Q: What surface does this nanobody cover on its target, large ribosomal subunit protein uL10 from Hydrogenovibrio crunogenus?

Target: MALNIEDKKAVVEEVSAIIAEAGSMVAAEYRGLTVEQLTELRSKAREANVSVRVVKNTLVRRAVAGTKFEDMAETFSGPLIFAFSGEELGNAARVFKDFSKANEALVVKSLSIGEGVMDASQLAAIAALPTYDEALSKLLYVMKEPVAKVARGLVAIKEQKEAEAA

Starting nanobody: DVQLVESGGGLVQPGGSLRLSCAASGFTFSDYAMGWFRQAPGKEREFIGAIDWNGFPDFYAISEKGRFTISRDNSKNTLYLQMNSLRPEDTAVYYCAKLREIGFFDEDSPLYWGQGTLVTVSS

The two are predicted to dock like this:
């Protein structure tokens, strides 16, 4: 269903809402990608809960102003595509890193996890951040302890979190 | 109000060329990506191509690559579609579209459509 949206205001509000919930942001050059490649990128991003937007840089500059991502605006030049992930900080970086290896026209320009601007040389490190489940699996494997001992630890952490939320 | 007015359609013989124009008003043309779609009789509306707010990059449906060229002149608020090597299968109403963003190439992506201009390719 087509959304009857007022001009720039609706677009800026949509992007601002995404940014408010985002834990990480990636900007990449997309010149040279085909329709099929862009469609594939959006599909892979959806699978990873990564929001992807191709919006004019001046609108994104407005949306990041005053946020933890505002310093990224200094890197915005040329036609850019933006990716955002919330809960899993590495997901946007991982999607773009993997896609750019298969599709050379996608060139990551900058990224941020809310602690300043990083360039493409740091993409692999951010992409390698473990998800919660991955971190938990590594902890259980390395410990090599009885399941009951690990389970007591996990229960204690959960109870602490619940008490703090209450 | 947003207005998109297509022109330049008409009757052309197979192998011929046409240039369509789309005059835009009611919004800041240079802030938006623009696209072309078409609808042949008895068929669904289909994507032809799109172009970003700066005039590059541009994108084309695979079936139209090499024959059609999209361009824009932001100083004249006008979008263009150059069609070459026309075939009877290109007979359709051609629509100019204002897009929210590039990257969505289905018929639900446009914010606004023009009224369309008829292109007929027949001998």

A: It covers a charged helix bearing Asp7, Lys8 and Glu14, a loop around Tyr30, the helix from Val35 to Arg42, the stretch from Arg53 to Lys56, and Pro79. Numbering is sequential along each chain, without an antibody scheme. All structures and changes in binding here are computed, and none is confirmed by measurement.

Q: Should I expect p.Phe104Gln, in CDR3, to boost binding?

A: No, the prediction is essentially unchanged. Both side chains rest against the target's Arg42, so that contact apparently needs no aromatic ring. The starting nanobody remains the working design.

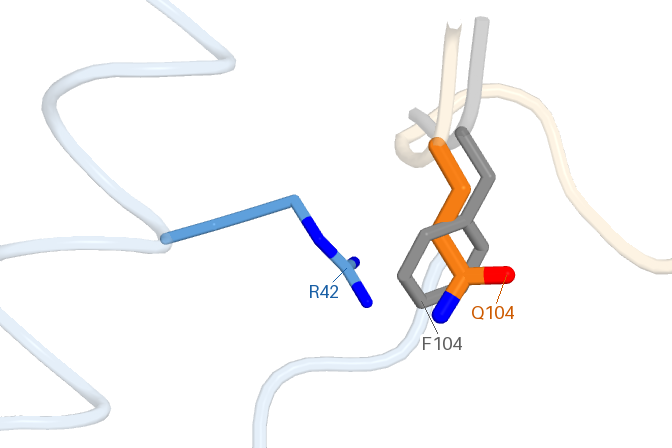
The p.Phe104Gln substitution beside target Arg42, with the old side chain gray, the new one orange and target residues blue. Here and below, any dashes link polar atoms that lie close in one sampled model; the text follows the consensus of the predictions, so the two can differ.

Q: Is the CDR2 variant p.Pro57Val a better binder than the working design?

A: No, it is predicted to be far poorer. The proline sits against the target's Tyr30, Arg31 and Pro79. With valine, the nanobody cannot be placed reliably, so no new contacts explain the loss.

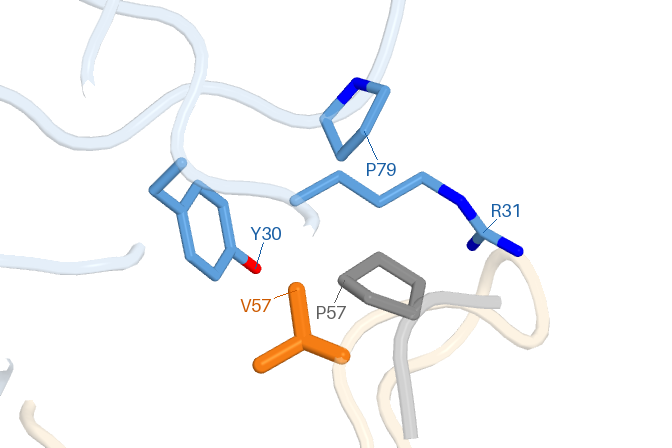
The p.Pro57Val substitution with target Tyr30, Arg31 and Pro79.

Q: If we introduce p.Arg100Lys in CDR3, should the binder improve?

A: No, expect a large decline. The arginine forms a salt bridge with target Glu14, and the variant has no trustworthy bound arrangement. Lysine keeps the charge, so arginine's reach or its broad hydrogen-bonding tip may matter.

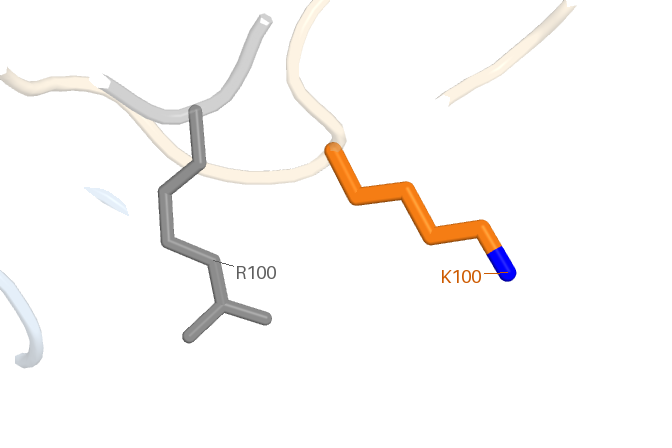
The p.Arg100Lys substitution, with the old binder overlaid on the new pose.

Q: Should I expect a boost from p.Phe56Gln in CDR2?

A: No, expect little change. Glutamine keeps the contact with target Arg31 and adds a hydrogen bond to it, while the binder's Trp53 loses touch with target Val54. Gains and losses may cancel.

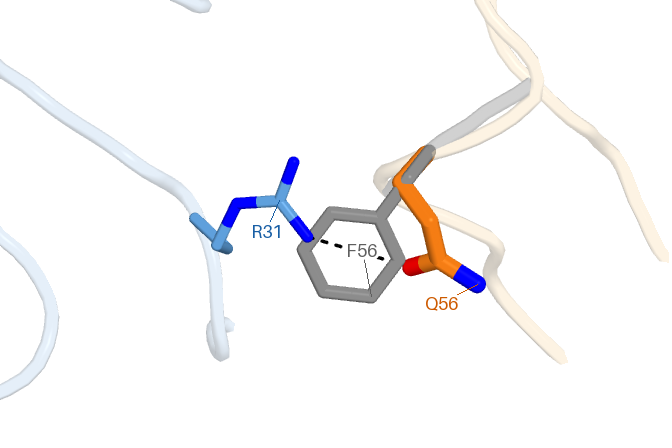
The p.Phe56Gln substitution beside target Arg31.

Q: Does pairing p.Arg100Ser with p.Glu101Asp in CDR3 make a better binder?

A: No, a much poorer one is predicted. The original residues meet target Glu14 and Arg53, respectively, and the variant finds no convincing placement. Losing the Glu14 salt bridge is a plausible cause, but this pair cannot separate the two effects.

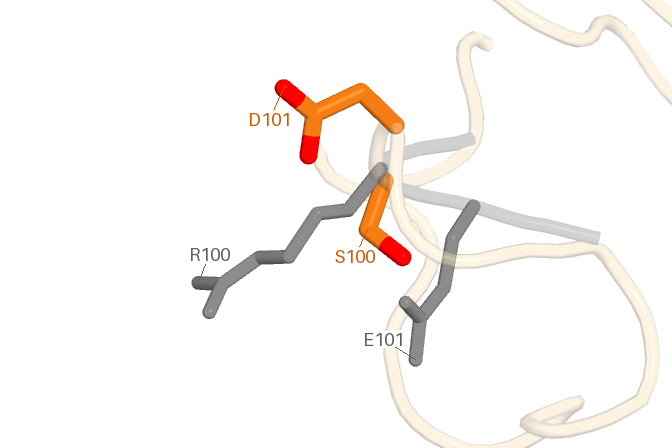
The p.Arg100Ser and p.Glu101Asp substitutions, with the old binder overlaid on the new pose.

Q: Would introducing p.Ser30Arg in CDR1 improve things?

A: No meaningful change is expected. Serine has a backbone hydrogen bond with target Lys56, whereas arginine only grazes that residue, suggesting the bond contributes little.

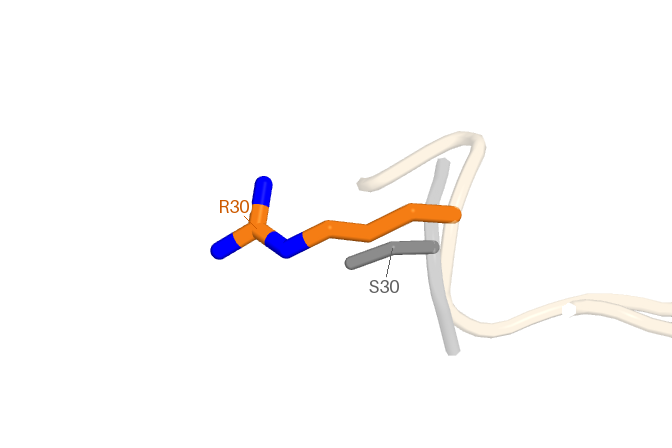
The binder's p.Ser30Arg substitution in close-up.

Q: Should p.Ile102Val, in CDR3, boost binding?

A: Yes, a boost is predicted, and this becomes the working design. Valine keeps the nonpolar contact with target Val54 and adds a hydrogen bond between their backbones, perhaps because the main chains can settle closer. The binder's Tyr32 also gains a hydrogen bond to the backbone of target Asp7.

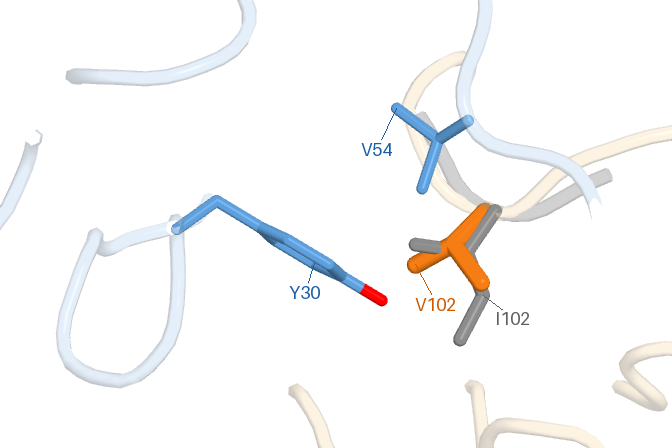
The p.Ile102Val substitution with target Tyr30 and Val54.

Q: Is the p.Arg100Ser version of this design a better binder?

A: No, it is predicted to be far poorer. Short, neutral serine cannot form the salt bridge to target Glu14, and no dependable complex emerges. Here the substitution does the damage without any change at position 101.

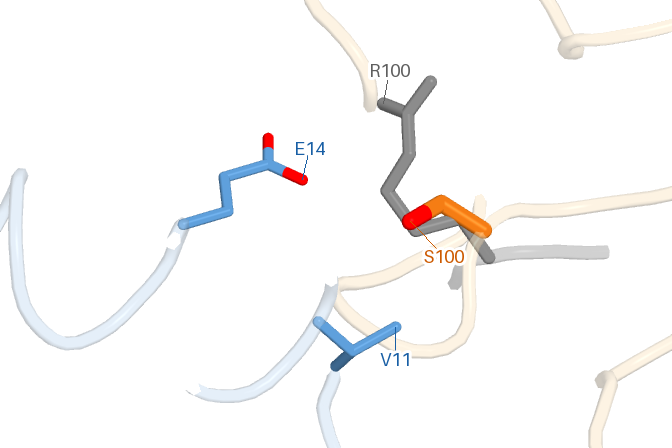
The p.Arg100Ser substitution with target Val11 and Glu14.

Q: If we introduce p.Pro57Val and p.Val102Leu together, should the binder improve?

A: Yes, improvement is expected, and both are carried forward. Leu102 touches target Tyr30 as well as Val54 and makes a backbone hydrogen bond with Arg42. Val57 keeps proline's contacts with target Tyr30 and Pro79 and picks up Arg31, while the binder's Phe56 reaches Pro79 and its Phe59 reaches Leu33.

Fuller hydrophobic packing around Tyr30 may explain the gain. Since p.Pro57Val alone fares badly in the starting design, its effect seems to depend on its neighbors, and neither substitution can take sole credit.

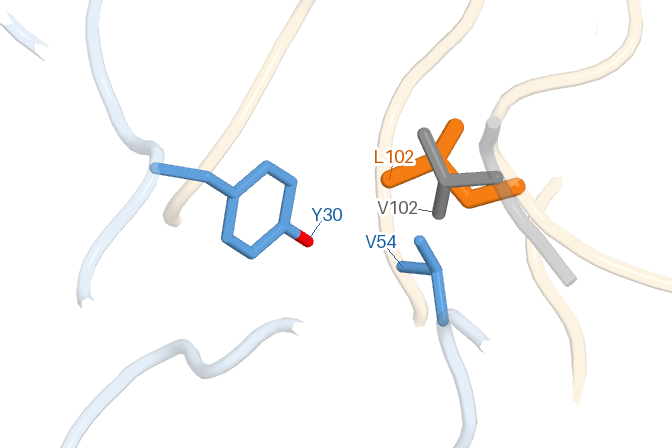
The p.Val102Leu substitution with target Tyr30 and Val54.

Q: Should I expect p.Tyr32Phe, in CDR1, to boost binding?

A: Yes, a boost is predicted, and it joins the working design. The ring now lies against target Lys8 as well as Asp7, and the binder's Leu111 also meets Asp7. Without its hydroxyl, the ring may fit better along the carbon portions of those charged side chains.

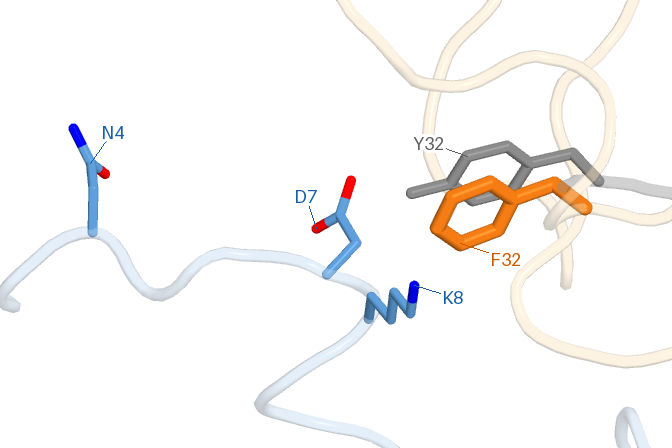
The p.Tyr32Phe substitution with target Asn4, Asp7 and Lys8.

Q: Is a variant with p.Phe56Asp and p.Glu101Asp better than the working design?

A: No, they are predicted to be on par, so neither substitution is kept. Asp56 retains the backbone hydrogen bond with target Arg31 but loses Pro79. Asp101 lacks glutamate's salt bridges to target Arg42 and Arg53, though the binder's Asp106 now pairs with Arg42, possibly compensating.

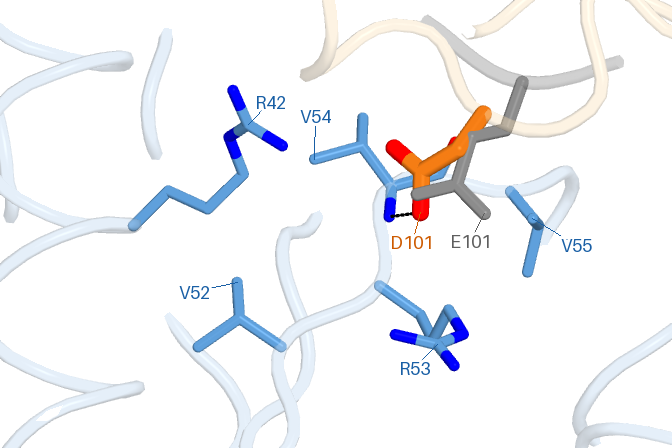
The p.Glu101Asp substitution with target Arg42, Arg53, Val54 and Val55.

Q: If we introduce only p.Glu101Asp, should we expect improvement?

A: No, expect a steep decline. The shorter acid keeps the salt bridge to target Arg42 but loses the one to Arg53, and the binder's Leu102 loses its hydrogen bond with Arg42. Glutamate's reach seems useful in this setting. Adding p.Phe56Asp apparently offsets the penalty, for reasons the contacts leave unclear.

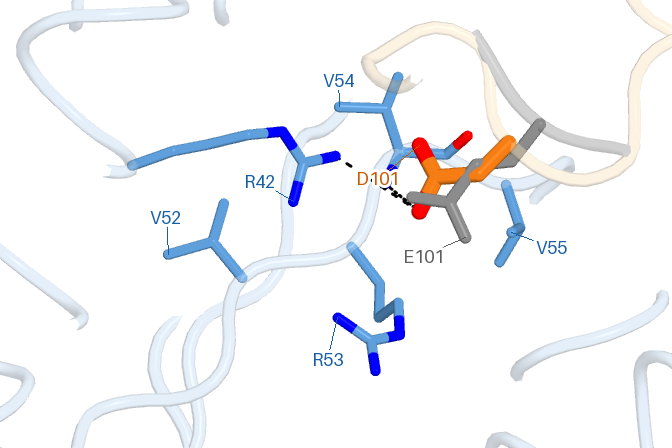
The p.Glu101Asp substitution among target Arg42 and residues Val52 to Val55.

Q: Should p.Arg100Ser with p.Glu101Asp boost binding in the present design?

A: No, expect a large drop. The binder's Arg100 and Glu101 form salt bridges with target Glu14, Arg42 and Arg53, and replacing both leaves its position uncertain. That fits the predicted harm from each substitution alone.

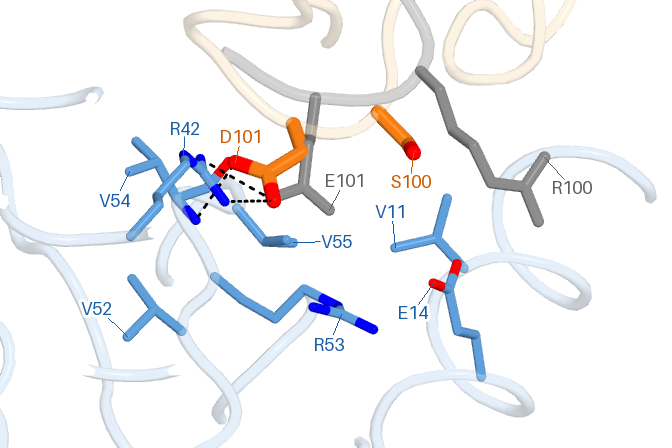
The p.Arg100Ser and p.Glu101Asp substitutions with target residues including Glu14, Arg42 and Arg53.

Q: Is the p.Phe56Tyr version a better binder?

A: No, it is predicted to be much poorer. Tyrosine keeps the backbone hydrogen bond with target Arg31 but loses Pro79, and the binder's Leu102 and Gly103 both lose backbone hydrogen bonds with target Arg42. Its Glu64 also approaches target Glu36, a like charge. These wider shifts may matter most, since the tolerated variant containing Asp56 also loses Pro79.

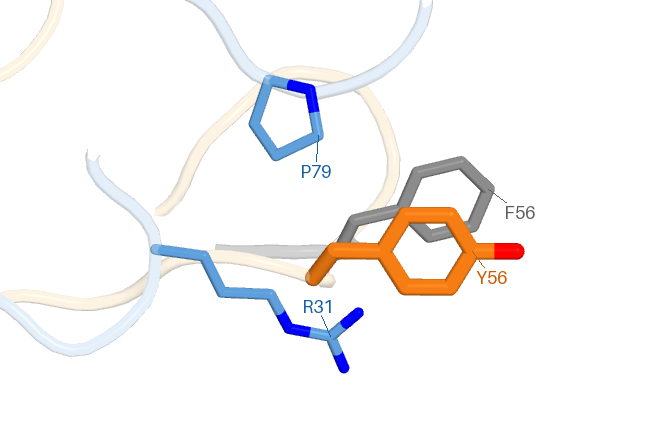
The p.Phe56Tyr substitution with target Arg31 and Pro79.

Q: If we combine p.Phe56Asp and p.Arg100Lys, should the binder improve?

A: No, a sharp decline is expected. The ring against target Pro79 and the arginine paired with Glu14 are both replaced, and no reliable binding geometry results. Lysine is the likelier cause, given its effect alone in the starting design.

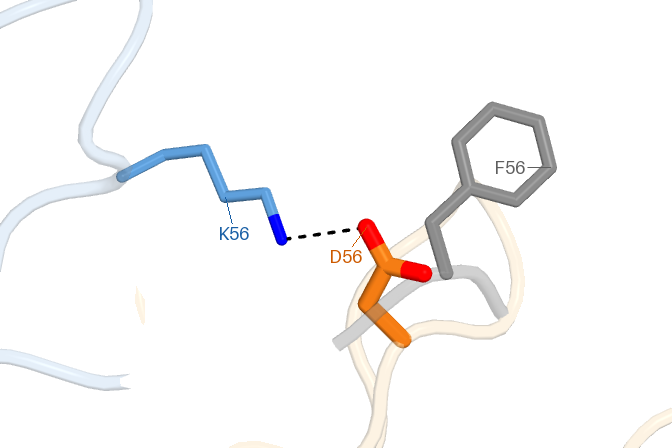
The p.Phe56Asp substitution with target Lys56, the old binder overlaid on the new pose.

Q: Should I expect a boost from p.Arg100Tyr with p.Tyr112His, both in CDR3?

A: No, expect a decline. Tyr100 lies along target Ala10, Val11 and Glu14, hydrogen bonding to Glu14 and the Ala10 backbone. His112 meets target Leu3, whereas the old tyrosine only brushes Asp7. Neutral contacts may not replace the Glu14 salt bridge, but contacts with target Pro79, Leu33 and Arg42 are also lost, and neither substitution is isolated.

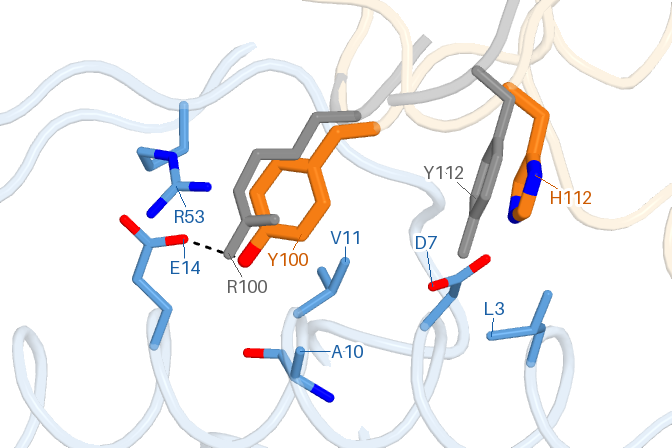
The p.Arg100Tyr and p.Tyr112His substitutions with target residues including Leu3, Asp7, Ala10, Val11 and Glu14.

Q: Which design comes out best overall?

A: The one carrying p.Tyr32Phe, p.Pro57Val and p.Ile102Leu relative to the start. It is predicted to bind far better than the starting nanobody, with moderate confidence in the modelled interface.

Final sequence: DVQLVESGGGLVQPGGSLRLSCAASGFTFSDFAMGWFRQAPGKEREFIGAIDWNGFVDFYAISEKGRFTISRDNSKNTLYLQMNSLRPEDTAVYYCAKLRELGFFDEDSPLYWGQGTLVTVSS

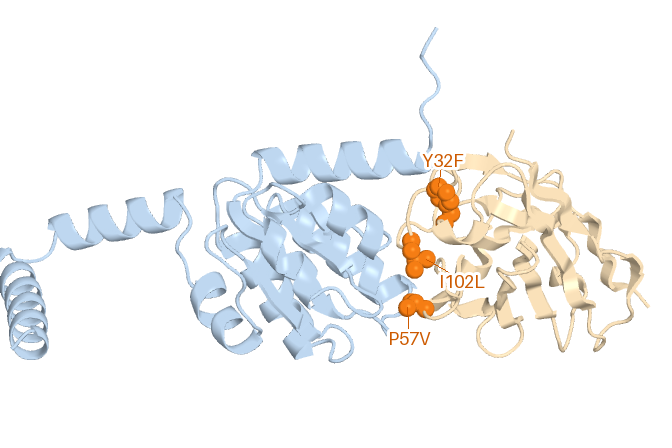
The final complex, with the target pale blue, the binder pale orange and side chains that differ from the start as orange spheres.

Q: What does this target want from a binder?

A: The predictions favor long, complementary charged side chains in CDR3: Arg100 for target Glu14, and Glu101 for target Arg42 and Arg53. The binder's Asp31 and Lys98 form further salt bridges, and its Trp53, Phe59 and Phe105 supply aromatic packing, though no variant tests them.

They also favor nonpolar side chains: Phe32 against target Asp7 and Lys8, and Val57 together with Leu102 around target Tyr30, with position 102 bonding to the backbone of target Val54. Binder positions 30 and 104 tolerate the substitutions tried, while position 56 varies with residue and context. The predictions argue against replacing Arg100, shortening Glu101 alone, putting tyrosine at 56, or introducing Val57 by itself.